The binder, an antibody Fv, covered a stretch of helical surface and an adjoining loop on a J domain-containing protein from the Acinetobacter calcoaceticus/baumannii complex. All structures and binding outcomes described here came from computation, not experiment.

Target sequence: MNTFINYYEILHVSQDAPVEIIRLAYKGLAQKYHPDRYQGNDANEKMQLINEALEVLTNENKRKDFDLKWLCCTKRDCSKFCVST

Starting design: VH: DVQLQESGPSLVKPSQTLSLTCSVTGDSVTSDSWSWIRKFPGNRLEYMGFVRKNGTVTYNPSLKSRISITRDTSKNQYYLDLNSVTTEDTATYYCANAGGGYWGQGTLVTVSA VL: DIVLTQSPATLSVTPGNSVSLSCRASQSVLLQLHWYQQKSHESPRLLIKYVDILLSGIPSRFSGSGSGTDFTLSINSVETEDFGMYFCQQTFNFPYTFGGGTKLEIK

The two are predicted to dock like this:
Amino acid sequence: MNTFINYYEILHVSQDAPVEIIRLAYKGLAQKYHPDRYQGNDANEKMQLINEALEVLTNENKRKDFDLKWLCCTKRDCSKFCVST
Amino acid sequence: DVQLQESGPSLVKPSQTLSLTCSVTGDSVTSDSWSWIRKFPGNRLEYMGFVRKNGTVTYNPSLKSRISITRDTSKNQYYLDLNSVTTEDTATYYCANAGGGYWGQGTLVTVSA
Amino acid sequence: DIVLTQSPATLSVTPGNSVSLSCRASQSVLLQLHWYQQKSHESPRLLIKYVDILLSGIPSRFSGSGSGTDFTLSINSVETEDFGMYFCQQTFNFPYTFGGGTKLEIK
């Protein structure tokens, strides 16, 4: 089972998205899934995922580390290295 | 086009229940989430709680045993009940939508013997 | 509860000059930081959502910046209608909390 979480897919942005686009996507999803408006049982899970995606993808060093895992997991050439260490 | 207006008593005695009504026009009370917010003397704002579109509520833990927020869809209104008030509950009370774009005018409630 | 500390408590400015108001959170609120204006005898008015999104009808001289724990509201070329109280609010964790406010007044 592959347990890799693709934060670009969580935020509906491309891997090469500029930080300002990542922030804009976060704001849109946060408004949609905020507990004061969103009725689903998974509201906390959705908010946790978009919060994690923002923290990783807007930090230069964390994003670089994530992109190595992303390249490995999405290109399949390095699929054995997609498991978190 | 959305308008909110608070109504209720301006003076409440200690230990009684403070009851306020917010009348909503220009939108349905079931189309948004609605909150109560109060401003104490000295400019401190406190978020009291809100009711969601589906009728579920969330209350500030500092008030949870004393607060109730309800709504009446037929009157297009929602309500605040705050039990066992003390003089420390003296504040201006606002109704607002949860997103913060629409606020009532506010109503000053004084708790005094 | 997340504490929001606003500074300065009072800011005196001559109209036409620019100012910056600070809001610092006791823990990260990511981008869930909003700014309100309240003039005497009025209800709070939402100016900016999510750090830097101006609401419709808010003059472009208002802007916001920051993330995490440190946020700034900037007013370029203050006008006389801008005087009043300014509050930041976080909606990251319930209960949602407000800062203590900054009073913007004429110098």

Binder residues are marked HC (heavy chain) or LC (light chain) and numbered sequentially along each chain; unmarked residues belong to the target. Initially, the LC lay across the helices and reached His34, while the HC met Pro35, Asp36 and Gln39 in the loop. Each round was compared with the working design, the best so far, and its mutations were discarded unless noted.

Round 1 changed HC phenylalanine 50 to methionine, HC alanine 98 to tyrosine and LC tyrosine 50 to glutamate. Both HC residues had rested against Asp36, and the LC tyrosine against Lys27, Ala30 and Gln31. The calculation strongly disfavored the combination. No reliable binding arrangement emerged, perhaps because of crowding near Asp36 or the loss of aromatic surface.

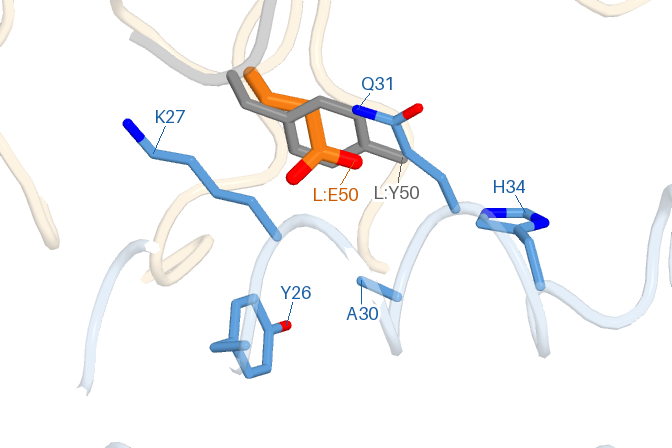
LC tyrosine 50 to glutamate near Lys27, Ala30 and Gln31, with the old side chain gray, the new one orange and target residues blue. Throughout, dashed lines are the polar contacts of just the one model drawn; the text follows the consensus of the predictions, so the two can differ.

Round 2 took HC phenylalanine 50 to tyrosine, HC glycine 99 to alanine and LC leucine 31 to isoleucine. The originals contacted, respectively, Asp36, Arg37 (faintly) and a patch formed by Arg23, Tyr26, Lys27 and Leu54. Predicted binding was essentially unchanged. These conservative replacements kept their partners, except that LC Ile31 no longer reached Arg23.

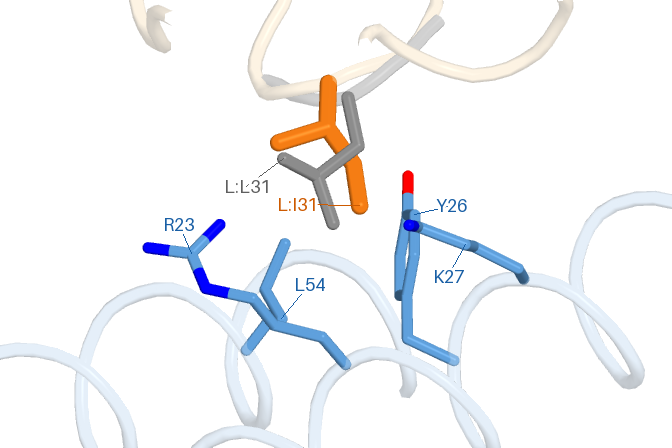
LC leucine 31 to isoleucine among Arg23, Tyr26, Lys27 and Leu54.

Round 3 combined HC serine 33 to alanine, LC leucine 30 to tyrosine and LC phenylalanine 92 to glutamine. The serine had hydrogen-bonded to the Asp36 backbone, the leucine lay against Asn51, Leu54 and Glu55, and the phenylalanine grazed Asn51. The modelled interaction got stronger, and this became the working design. HC Ala33 nestled against Asp36, LC Tyr30 covered Asn51 and Leu54, and LC Gln92 brushed Tyr26 and Asn51. LC Asp52 also gained a salt bridge with Arg23. Better seating on the helices may have helped, though no mutation was isolated.

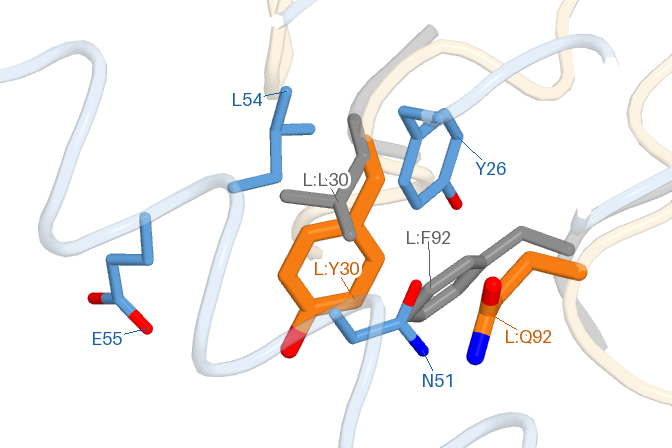
LC leucine 30 to tyrosine and LC phenylalanine 92 to glutamine beside Tyr26, Asn51, Leu54 and Glu55.

In round 4, HC arginine 52 to valine accompanied HC asparagine 54 to tyrosine. These CDR-H2 residues had hydrogen-bonded to the Pro35 backbone and Gln39, respectively. A large predicted loss followed. The complex could not be modelled with confidence, possibly because both polar links to the loop were disturbed.

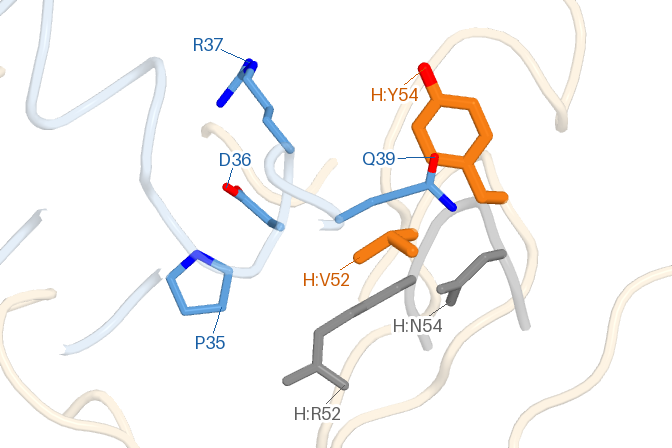
HC arginine 52 to valine and HC asparagine 54 to tyrosine near Pro35, Asp36 and Gln39.

Round 5 paired HC asparagine 97 to glutamine, at a position without stable target contact, with LC leucine 31 to glutamine, on the patch around Tyr26. The modelled interaction got much weaker. LC Gln31 lost touch with Lys27, and the salt bridge from LC Asp52 to Arg23 disappeared. An amide may suit this largely nonpolar patch poorly.

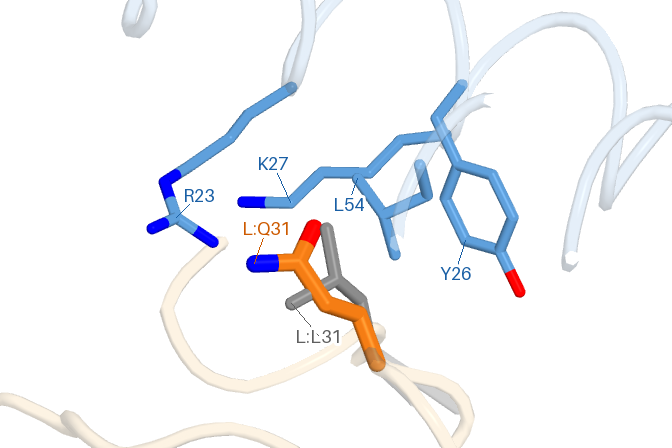
LC leucine 31 to glutamine among Arg23, Tyr26, Lys27 and Leu54.

Round 6 tried HC arginine 52 to glutamate, HC asparagine 97 to threonine and LC leucine 31 to phenylalanine. The arginine bound the Pro35 backbone, the asparagine had no lasting partner, and the leucine sat on its helical patch. The set was heavily disfavored by the calculation, and its placement was uncertain. Negative charge near Asp36 or an oversized ring near Tyr26 could have been responsible.

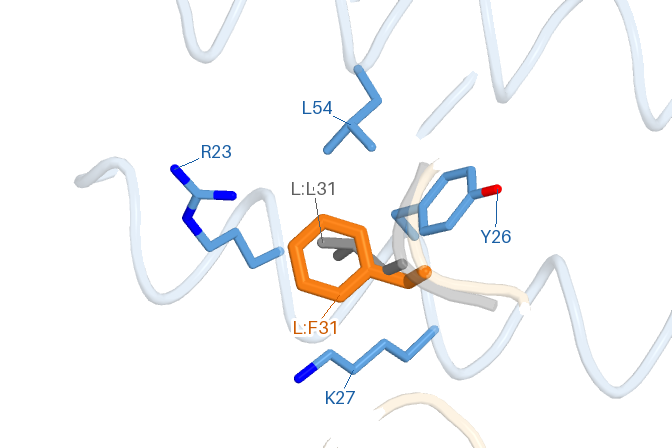
LC leucine 31 to phenylalanine facing Arg23, Tyr26, Lys27 and Leu54.

Round 7 changed LC tyrosine 50 to phenylalanine, LC aspartate 52 to asparagine and LC tyrosine 96 to serine. The first lay along Lys27, Ala30 and Gln31, the second formed salt bridges with Arg23 and Lys27, and the third packed and hydrogen-bonded with His34. The predicted loss was large. LC Phe50 kept its packing, but LC Asn52 managed only a hydrogen bond to Lys27, and LC Ser96 let go of His34. Those two changes seemed the likelier causes.

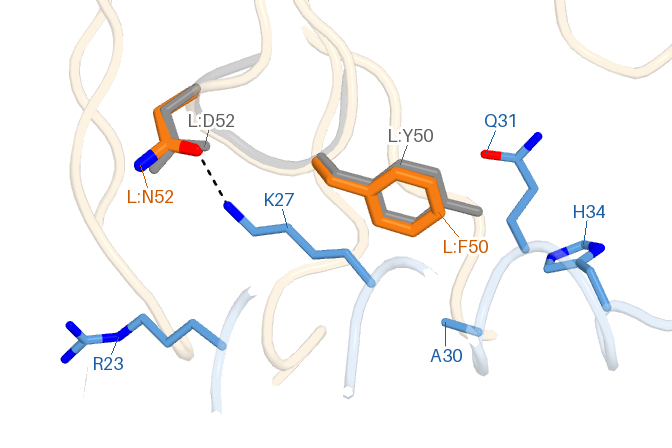
LC tyrosine 50 to phenylalanine and LC aspartate 52 to asparagine near Arg23, Lys27, Ala30 and Gln31.

Round 8 repeated LC tyrosine 50 to phenylalanine, over the same helical residues, alongside HC aspartate 32 to tyrosine, where the aspartate had no regular contact. The calculation favored the pair, and both entered the working design. LC Phe50 packed as before, while HC Tyr32 reached Asp36. HC Ala33 gained Pro35, and its backbone and HC Asn97 hydrogen-bonded to Asp36. Meanwhile, HC Phe50 and HC Ala98 left Asp36, and HC Arg52 lost its bond to Pro35. Removing a negative charge near Asp36 plausibly helped the loop settle.

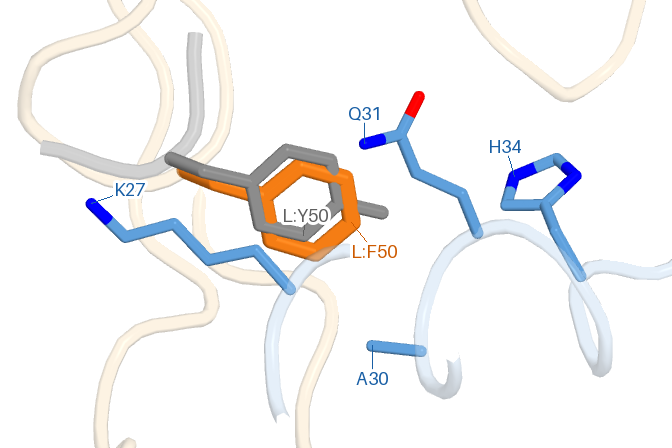
LC tyrosine 50 to phenylalanine beside Lys27, Ala30, Gln31 and His34.

Round 9 made LC lysine 49 to leucine and LC valine 51 to tryptophan. The framework lysine had hydrogen-bonded to Gln31, and the valine skimmed Arg23. The modelled interaction weakened sharply. The binder docked differently, with LC Leu49 on Leu24 and LC Trp51 on Lys32, suggesting that added bulk or the missing bond upset the original fit.

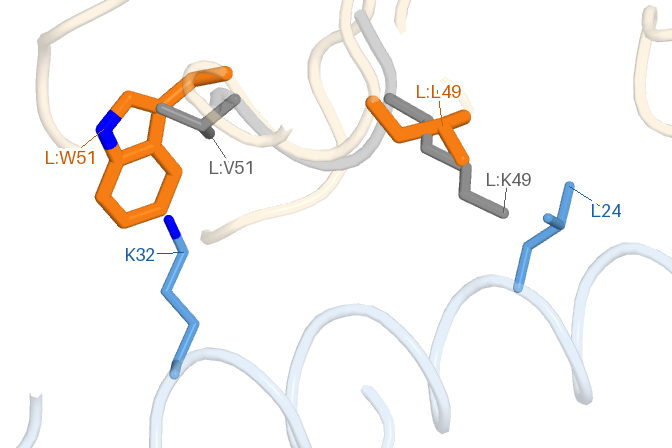
LC lysine 49 to leucine and LC valine 51 to tryptophan near Leu24 and Lys32, with the designs superimposed.

Round 10 introduced HC alanine 33 to histidine, against Pro35 and Asp36, and LC leucine 31 to tryptophan, on the Tyr26 patch. The result was a steep predicted loss. No dependable docking was found; either ring may have been too large for its site.

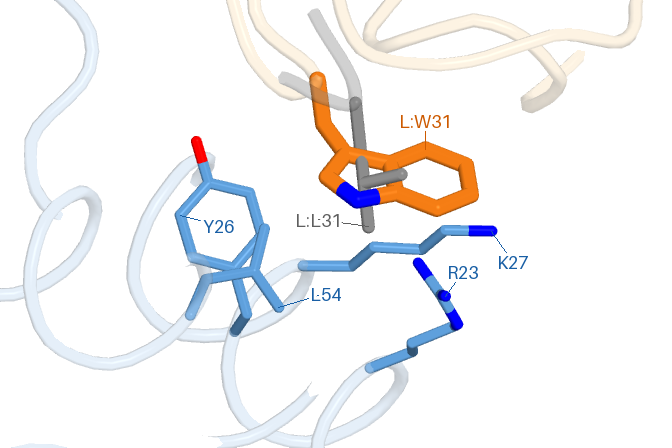
LC leucine 31 to tryptophan facing Arg23, Tyr26, Lys27 and Leu54.

Round 11 changed HC tyrosine 32 to histidine and HC alanine 33 to leucine. Both originals contacted Asp36, and the alanine also met Pro35. The calculation strongly disfavored them. HC His32 only grazed Asp36, while HC Leu33 touched both loop residues but lost the backbone hydrogen bond. The longer side chain may have held the loop away.

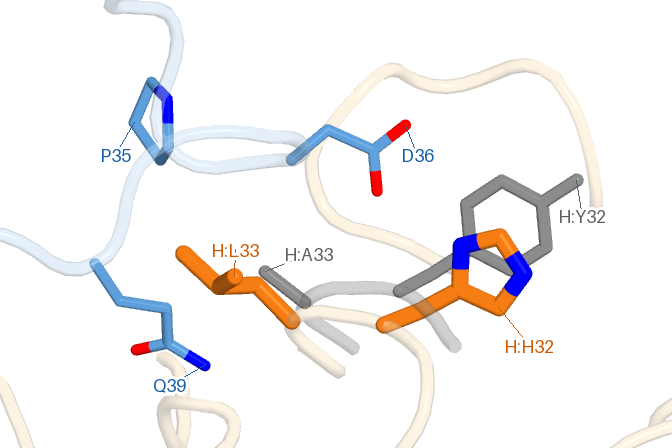
HC tyrosine 32 to histidine and HC alanine 33 to leucine beside Pro35, Asp36 and Gln39.

Round 12 paired HC asparagine 54 to glutamine, whose backbone bound Gln39, with LC phenylalanine 50 to asparagine, where the ring spanned Lys27, Ala30 and Gln31. The modelled interaction got weaker. HC Gln54 still engaged Gln39, but LC Asn50 reached only Lys27, and LC Lys49 lost its bond to Gln31. Reduced coverage of the helix was the probable cost.

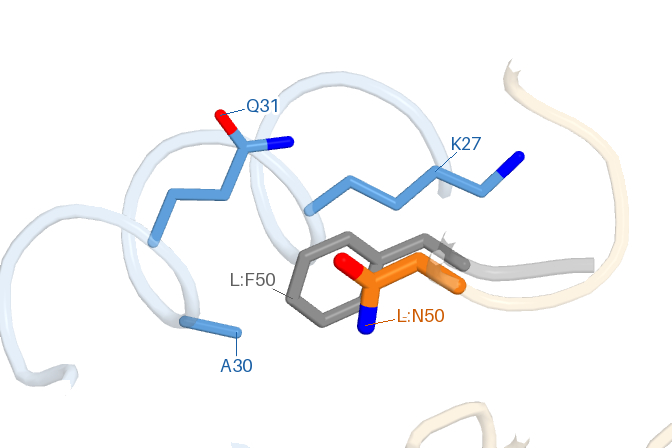
LC phenylalanine 50 to asparagine beside Lys27, Ala30 and Gln31.

Round 13 tested HC lysine 53 to glutamine, which had contacted Gln39, and LC leucine 31 to tyrosine on the Tyr26 patch. A large loss was predicted. HC Gln53 hydrogen-bonded to the Asp36 and Arg37 backbone, and LC Tyr31 to Arg23. However, HC Ala33 left Pro35 and LC Phe50 left Lys27, so the new bonds may have come at the expense of close packing.

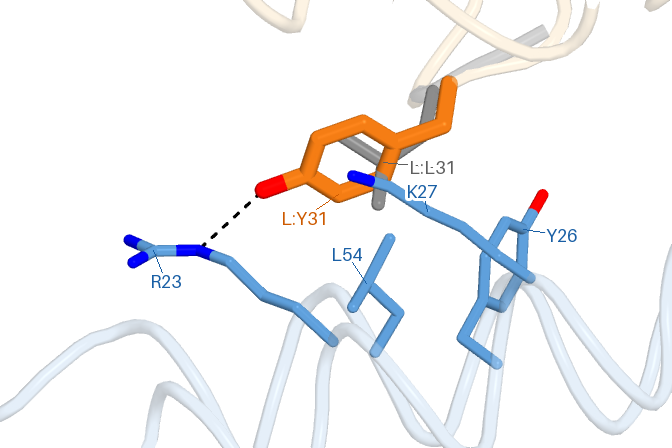
LC leucine 31 to tyrosine among Arg23, Tyr26, Lys27 and Leu54.

Round 14 combined HC alanine 98 to glycine, HC glycine 99 to methionine and LC aspartate 52 to leucine. The alanine brushed His34 and Asp36, the glycine backbone bound Asp36, and the aspartate formed a salt bridge with Lys27. The modelled interaction became far weaker, with no convincing placement. Losing the charge pair or reshaping CDR-H3 could explain this.

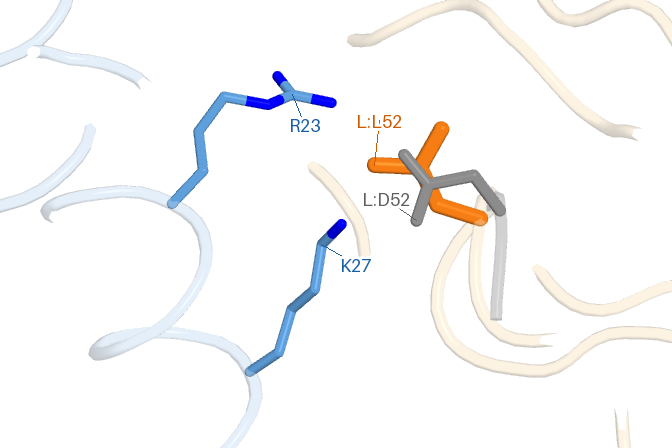
LC aspartate 52 to leucine near Arg23 and Lys27, superimposed on the working design.

Round 15 took LC tyrosine 30 to tryptophan, over Asn51 and Leu54, and LC leucine 31 to glutamate, on the neighboring patch. The pair was disfavored by the calculation. LC Trp30 kept the same partners and LC Glu31 formed salt bridges with Arg23 and Lys27, while HC Ala33 lost Pro35. Burying a charge against Tyr26 and Leu54 may have cost more than those bridges returned.

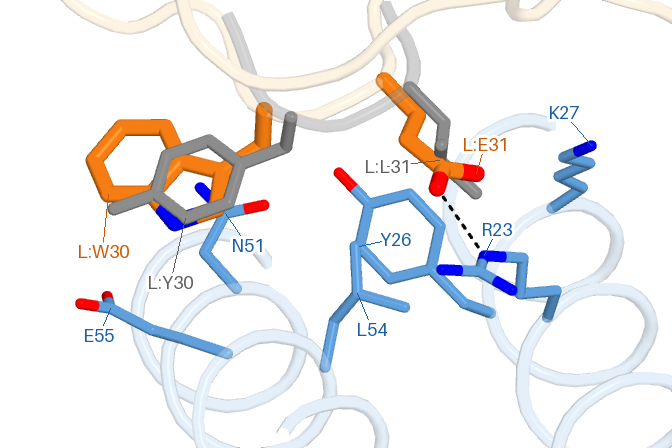
LC tyrosine 30 to tryptophan and LC leucine 31 to glutamate near Arg23, Tyr26, Lys27, Asn51 and Leu54.

Round 16 brought HC tyrosine 32 to leucine, HC glycine 101 to valine and LC phenylalanine 50 to tyrosine. The tyrosine had rested on Asp36, the glycine had no persistent contact, and the phenylalanine covered Lys27, Ala30 and Gln31. This gave a predicted gain, and all three were kept. Their contacts were unchanged and did not explain the improvement.

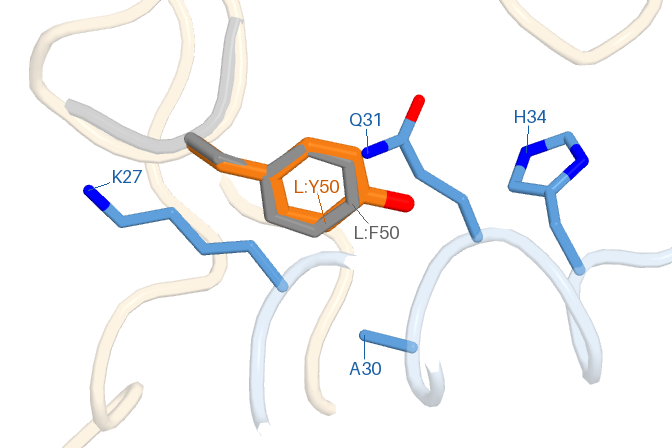
LC phenylalanine 50 to tyrosine beside Lys27, Ala30, Gln31 and His34.

That design was the best overall, with a confidently modelled interface and far stronger predicted binding than the start. It carried HC Leu32, HC Ala33, HC Val101, LC Tyr30 and LC Gln92.

Final design: VH: DVQLQESGPSLVKPSQTLSLTCSVTGDSVTSLAWSWIRKFPGNRLEYMGFVRKNGTVTYNPSLKSRISITRDTSKNQYYLDLNSVTTEDTATYYCANAGGVYWGQGTLVTVSA VL: DIVLTQSPATLSVTPGNSVSLSCRASQSVYLQLHWYQQKSHESPRLLIKYVDILLSGIPSRFSGSGSGTDFTLSINSVETEDFGMYFCQQTQNFPYTFGGGTKLEIK

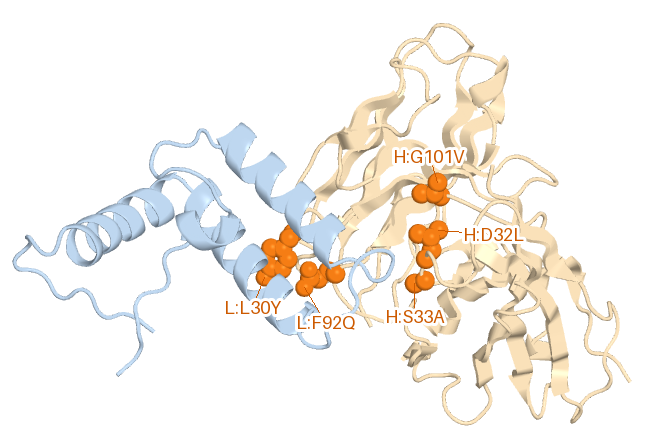
The final complex, with the target pale blue, the binder pale orange and side chains differing from the start as orange spheres.

On the helices, the predictions favored a medium aliphatic side chain at LC 31 against Tyr26 and Leu54, an aromatic ring at LC 50 along Lys27, Ala30 and Gln31, and aspartate at LC 52 opposite Arg23 and Lys27. LC Tyr30 and LC Gln92 met Asn51, and LC Lys49 bound Gln31. At the loop, they favored an uncharged, hydrophobic residue at HC 32 and a small one at HC 33, with hydrogen bonds to Asp36 from HC Asn97 and the HC Ala33 and HC Gly99 backbones, and to Gln39 from HC Asn54.

Because mutations always came in groups, these preferences remained inferences. The predictions argued against aromatic or polar residues at LC 31, bulk at HC 33, losing the ring at LC 50 or the charge at LC 52, and trading snug packing for extra polar contacts.